A proline flanked by two cysteines sits at the end of a loop in the target, a dinitrogenase iron-molybdenum cofactor biosynthesis domain-containing protein. The surface around it was the site for a 64-residue helical minibinder. All structures and effects described here came from computational assessment of the interface, with nothing measured in the laboratory.

Target sequence: MKVAVTTSGEDLSGPVEPHFGRCPCFIVVDLETMEFEIIQNTAVSSAHGAGIAAAQLVASRGVKAVLTGNVGPNAYSALSSSGIKIVTGVSGIVEDAVRRFSSGELQSVSGPTVGGHFGTGRRGRGGGRRQGF

Starting binder: SEEAYEPFERVMDNALRRYFKLKEKAKRGEVSESRLRSQLNQIIELVKKNPELFEEYLRRKAQQ

Predicted complex (target, then binder):
């Protein structure tokens, strides 16, 4: 089973990035082997479709879940229609997030989460943008 | 616009930094040519999708 985490890092010790469609890259992790691949977010500047294009990008890698800070409505719809579980409110280190997901400590959501997470960042903008409103 | 440029700059900086690290590893036999080519192809895709942002990127980097 593979999961994608939004990140700006180069490996499992990198940080979770807060915004799904605007992150620099995705780290795709095989939960059985912990092997990983870094995927650049080549869709980042799609003005009206960055979330949809990012969702298509990660879906093409056969992931079953996405771990991220927040996800907009278009990205949520595209991920959900591809059968991909969506876990939001995720921060900290990629490896910790993957481990918590594997152990069942993280819950998928049933709707988009744009900027509404209390005590965390409000919107994706290079590092530290997961601040609350 | 700056809203489109900032995320593009972050991705481009990250992608180029990773490419040159992989290139050095490939010289030492630590990374396959296939992996290096995959990274390069992603950079090419980013540039092809965003030609005006890439021109602005080069312009700003030349001023540094």

The binder's first helix lay across that proline, target Pro24, with salt bridges to target Glu10 and Glu17. Its second helix met target Gln40 and Thr42. Each variant introduced one binder mutation into the template, meaning the best design so far.

## Variant 1: R10H

Binder Arg10 formed a salt bridge with target Glu17 and rested against Pro24. With R10H, computed binding went down sharply. The binder could not be placed with confidence, plausibly because histidine is too short and too rarely charged to pair with the glutamate.

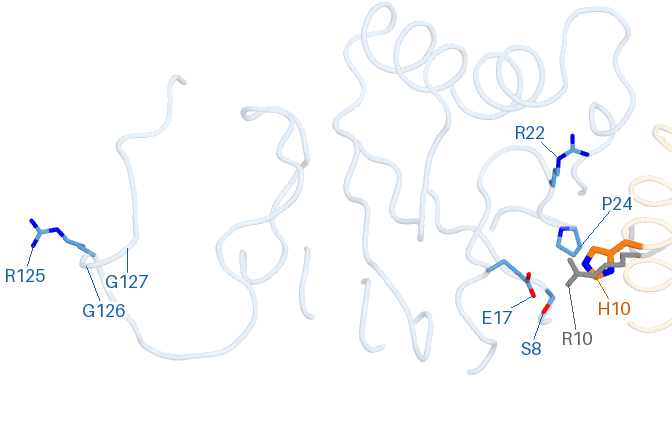
R10H near target Glu17 and Pro24, with the old side chain gray, the new one orange and target residues blue. Here and below, any dashes link polar atoms that lie close in one sampled model; the text goes by what most predictions agree on, which may be fewer bonds.

## Variant 2: Q42H

On the second helix, binder Gln42 lay against target Gln40 and hydrogen-bonded to its backbone. Q42H scored far below the template. No reliable binding arrangement emerged; a rigid ring may be unable to reproduce glutamine's bonding geometry.

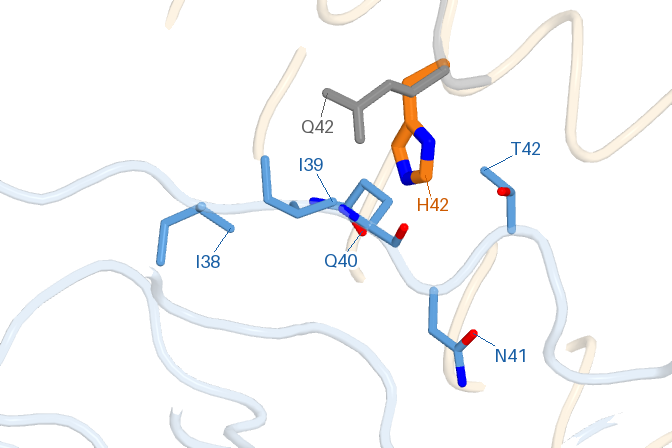
Q42H, laid onto the earlier design's pose, near target Gln40 and Thr42.

## Variant 3: K49N

Binder Lys49 only grazed target Thr42. K49N was expected to enhance affinity greatly, and the variant became the template. Asn49 hydrogen-bonded to the Thr42 backbone, while further bonds linked the binder's Ala4 backbone to target Ser45 and binder Asn50 to the target's Val44 backbone. The shorter amide probably let the binder settle against this whole loop.

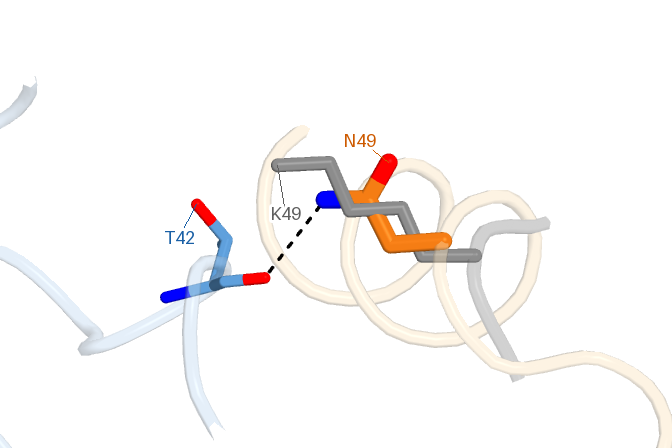
K49N beside target Thr42.

## Variant 4: E6K

E6K reversed the charge of binder Glu6, which brushed target Arg22. The variant scored below the template. Lys6 found no lasting contact, and a positive charge was presumably unwelcome near the arginine.

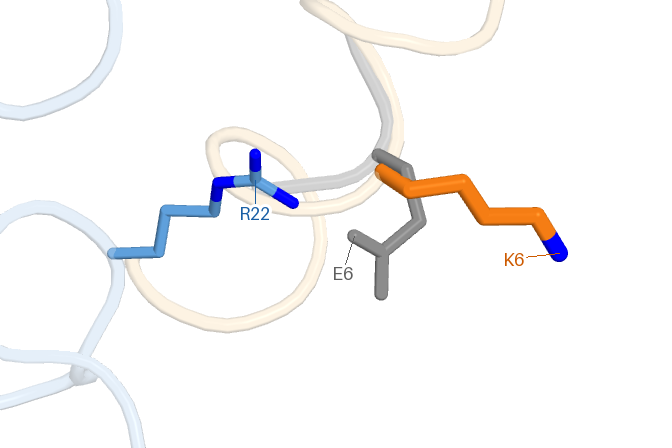
E6K beside target Arg22.

## Variant 5: R18A

Binder Arg18 leaned on target Ile38. Trimming it with R18A was predicted to be damaging. Ala18 scarcely reached target Glu10 and Gln40, and binder Asn50 lost its bond to target Val44. Binder Asn14 and Arg17 gained contacts with target Ser8, and Arg17 paired with Glu10, but these apparently could not replace the long side chain.

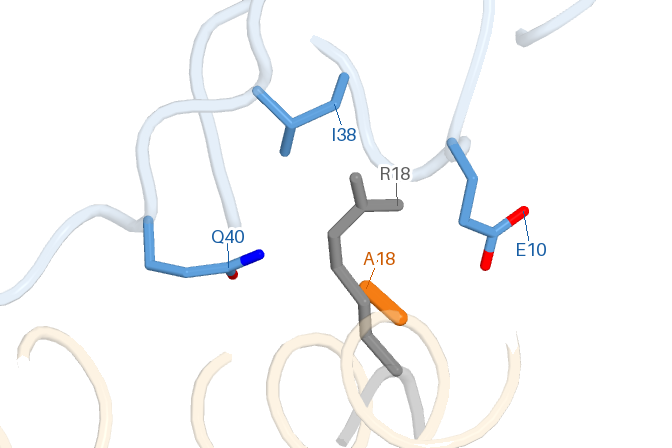
R18A near target Glu10, Ile38 and Gln40.

## Variant 6: N14F

Binder Asn14 hydrogen-bonded to the target's Ser8 backbone and touched Pro24. Computed binding went down with N14F. The ring packed broadly against target Ser8, Gly9, Glu10, Pro24, Cys25 and Gln40, and binder Arg18 gained a salt bridge to Glu10. However, the Ser8 bond vanished, as did the contacts of binder Val11 with target Asn41 and binder Asn50 with target Val44. Covering polar backbone without offering it a partner likely cost more than the packing repaid.

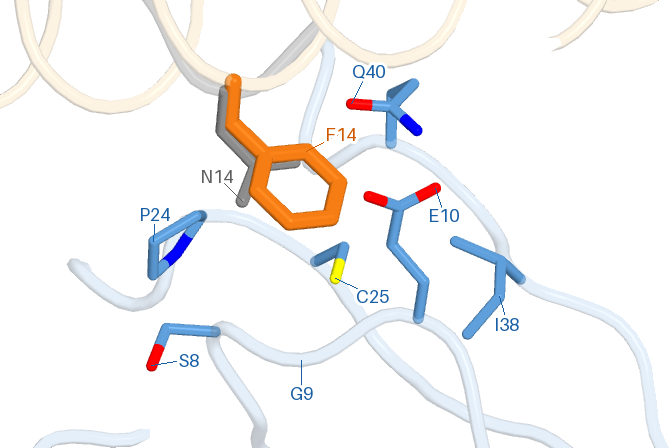
N14F among target Ser8, Gly9, Pro24, Cys25 and Gln40.

## Variant 7: P7Y

Binder Pro7 nestled against target Arg22 and Val44. P7Y was expected to reduce affinity severely. The binder's position became uncertain, suggesting that tyrosine was too bulky here.

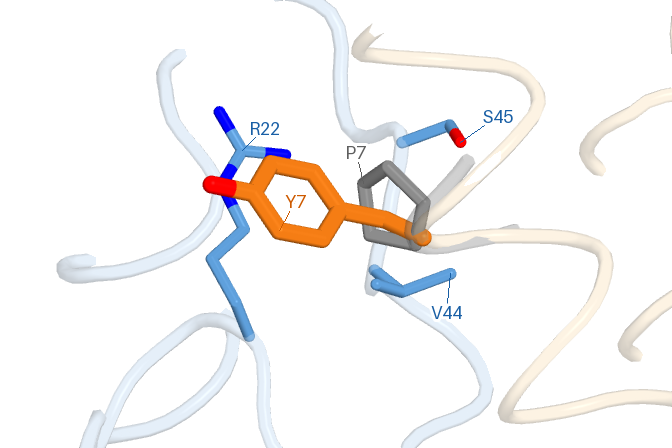
P7Y near target Arg22, Val44 and Ser45.

## Variant 8: P7D

P7D put a small acid in place of the same proline, next to target Arg22 and Val44. It was predicted to be tolerated, scoring about level with the template, and was not kept. Asp7 packed against Arg22 and formed a salt bridge with it but gave up Val44, while binder Val11 lost target Asn41. Charge pairing seemed to offset the lost packing.

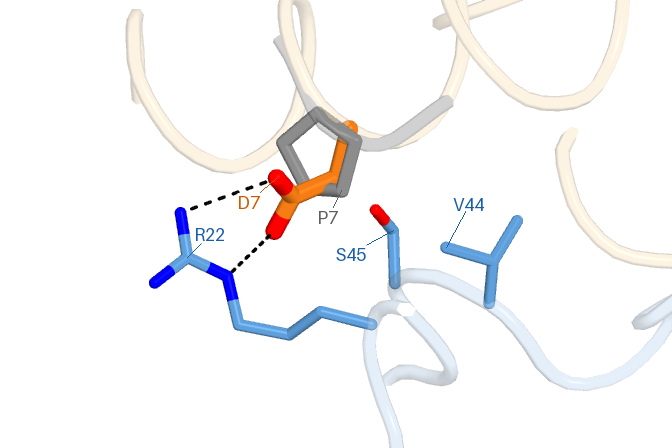
P7D near target Arg22 and Val44.

## Variant 9: N14S

N14S shortened binder Asn14, the partner of the target's Ser8 backbone and Pro24. Computed binding fell steeply. Ser14 lost both contacts and bonded to target Gln40 instead, as did the binder's Ala15 backbone. Binder Arg17 paired with target Glu10, but binder Asn50 lost its bond to target Val44. Serine was probably too short to reach the Ser8 loop.

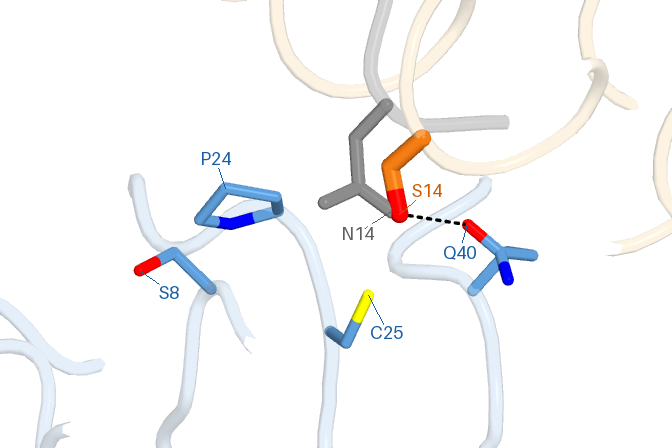
N14S near target Ser8, Pro24 and Gln40.

## Variant 10: L46I

Binder Leu46 sat against target Thr42. L46I scored above the template and was carried forward alongside K49N. Ile46 touched the same threonine, so the contacts did not explain the gain; its branching may simply have fitted better.

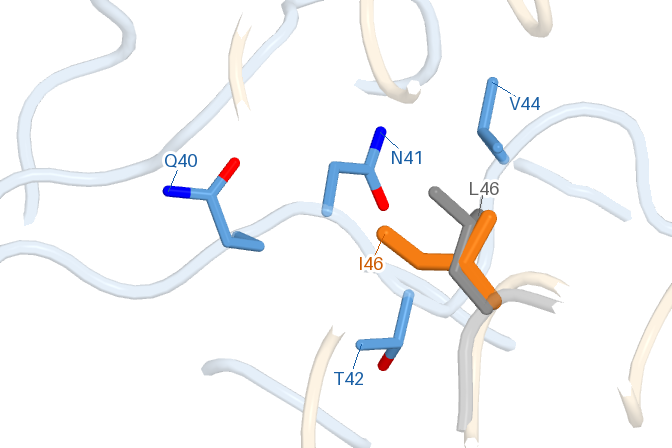
L46I near target Thr42 and Val44.

## Variant 11: R18L

R18L replaced binder Arg18, still resting on target Ile38, with a purely hydrophobic side chain. The mutation was expected to reduce affinity. Leu18 met target Glu10 instead of Ile38, while binder Asn14 and Arg17 gained contacts with target Ser8. Like alanine, leucine probably lacked the reach and charge suited to this spot.

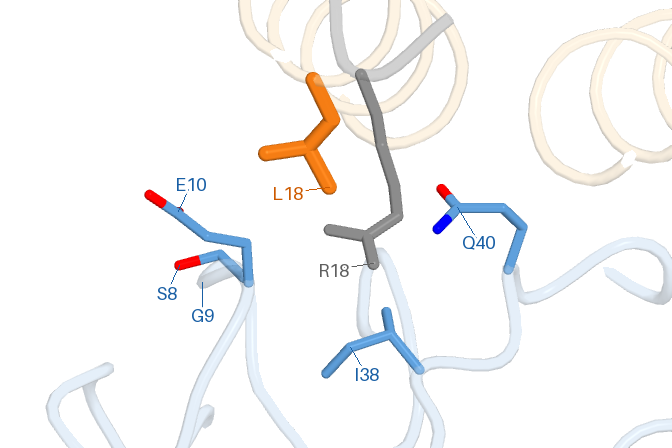
R18L near target Ser8, Glu10 and Ile38.

## Variant 12: P7Y with Ile46

In the template carrying Ile46, binder Pro7 still touched target Arg22 and Val44. Here P7Y was predicted to be highly damaging. Tyr7 kept only Arg22, and a salt bridge between that arginine and binder Glu6 disappeared, again suggesting too little room for a large ring.

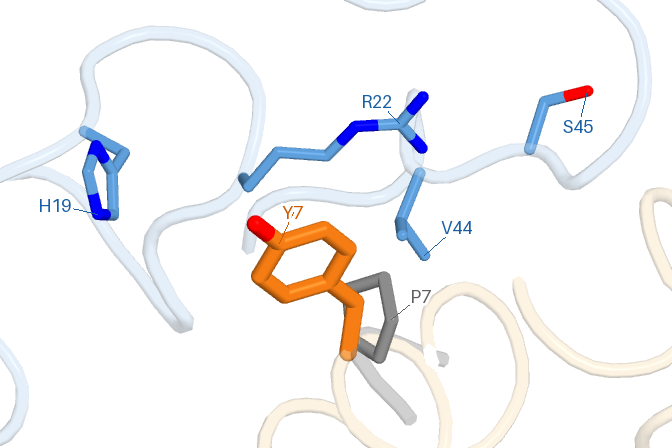
P7Y near target His19, Arg22 and Val44.

## Variant 13: R10N

R10N placed a neutral amide where binder Arg10 engaged target Glu17 and Pro24. Computed binding went down. Asn10 made no salt bridge and only skimmed Pro24. Together with R10H, this implied that the position needed length and positive charge.

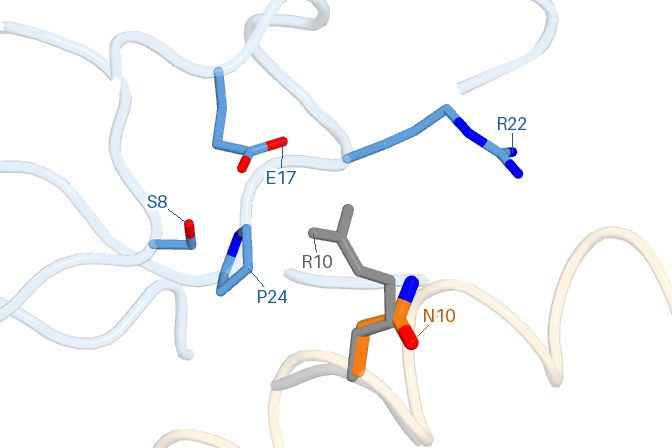
R10N near target Glu17 and Pro24.

## Variant 14: N14H

N14H exchanged binder Asn14, with its contacts to the target's Ser8 backbone and Pro24, for histidine. The mutation was predicted to be advantageous and joined the template. His14 hydrogen-bonded to target Gln40 and the backbones of Ser8 and Gly9, while packing against Ser8, Pro24 and Cys25. Binder Arg18 added packing and a salt bridge with target Glu10, and binder Gln42 reached target Thr42. Histidine apparently combined a ring's packing with the backbone bonding that phenylalanine and serine had forfeited.

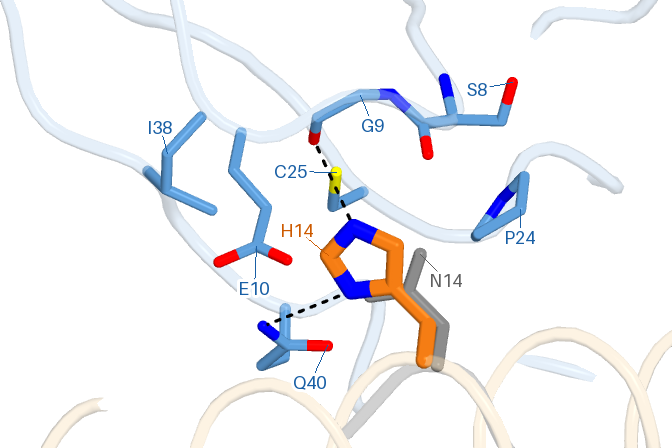
N14H among target Ser8, Gly9, Pro24, Cys25 and Gln40.

## Variant 15: I46N

Binder Ile46 lay against target Thr42, and I46N made this position polar. The variant scored far below the template. Asn46 still touched Thr42, but binder Pro7 lost target Arg22, binder His14 its bond to target Gln40, and binder Arg18 its salt bridge to target Glu10, which binder Lys21 now packed against. Hydrophobic contact with the threonine may have helped seat both helices.

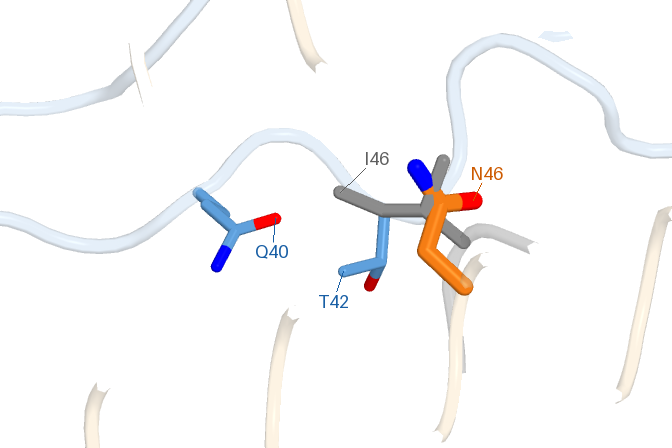
I46N near target Gln40 and Thr42.

## Variant 16: P7D with His14 and Ile46

P7D again replaced the binder proline lying against target Arg22 and Val44, now in the updated template. Computed binding hardly moved, and proline stayed. Asp7 packed and formed a salt bridge with Arg22, perhaps balancing the loss of Val44 and of a bond from the binder's Glu3 backbone to that arginine.

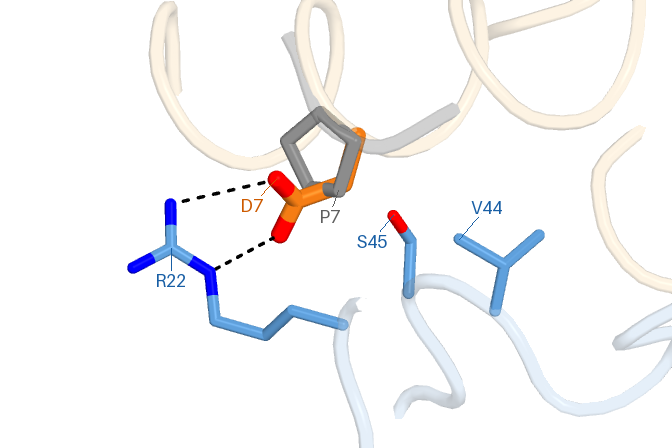
P7D near target Arg22, Val44 and Ser45.

## Variant 17: A4T

Binder Ala4 hydrogen-bonded through its backbone to target Ser45. A4T was predicted to be tolerated, without clear gain, and was not retained. Thr4 kept the bond, although binder Pro7 lost touch with target Val44. The side chain probably mattered little because the backbone made the contact.

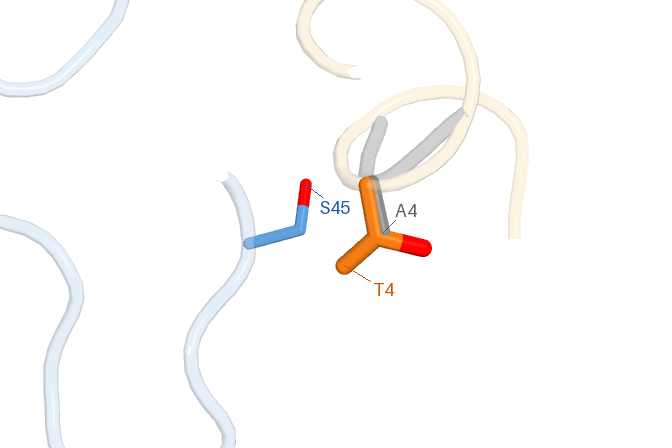
A4T beside target Ser45.

## The final design and what the predictions favored

The best design combined K49N, L46I and N14H, and its computed binding was far above that of the start, with a confidently modelled interface.

Final binder: SEEAYEPFERVMDHALRRYFKLKEKAKRGEVSESRLRSQLNQIIEIVKNNPELFEEYLRRKAQQ

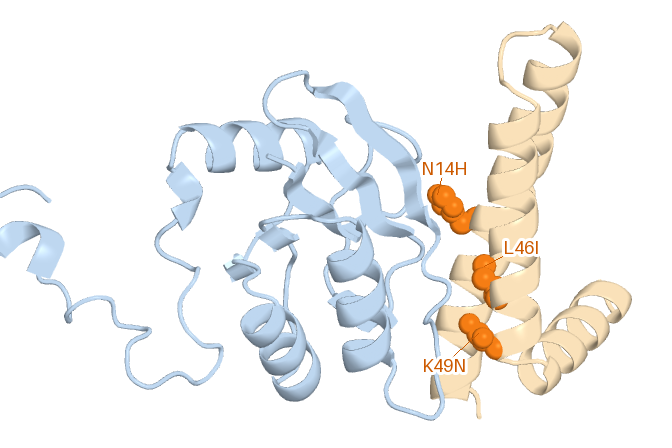
The whole final complex, with the target pale blue, the binder pale orange and the side chains changed by N14H, L46I and K49N as orange spheres.

On the binder's first helix, the predictions favored a polar ring at position 14, able to cover target Pro24 while bonding to the Ser8 loop. They also favored long, positive side chains on either side: binder Arg10 for target Glu17, and binder Arg18 for target Glu10 and Ile38. Position 7 suited a compact residue, either proline or aspartate.

On the second helix, they favored amides that bonded to target backbone, glutamine at 42 and asparagine at 49, with hydrophobic isoleucine at 46 against target Thr42. The predicted liabilities in the binder were shortened arginines, lysine at 6, a bulky ring at 7, histidine at 42, asparagine at 46, and side chains at 14 that left the target's Ser8 backbone without their hydrogen bond.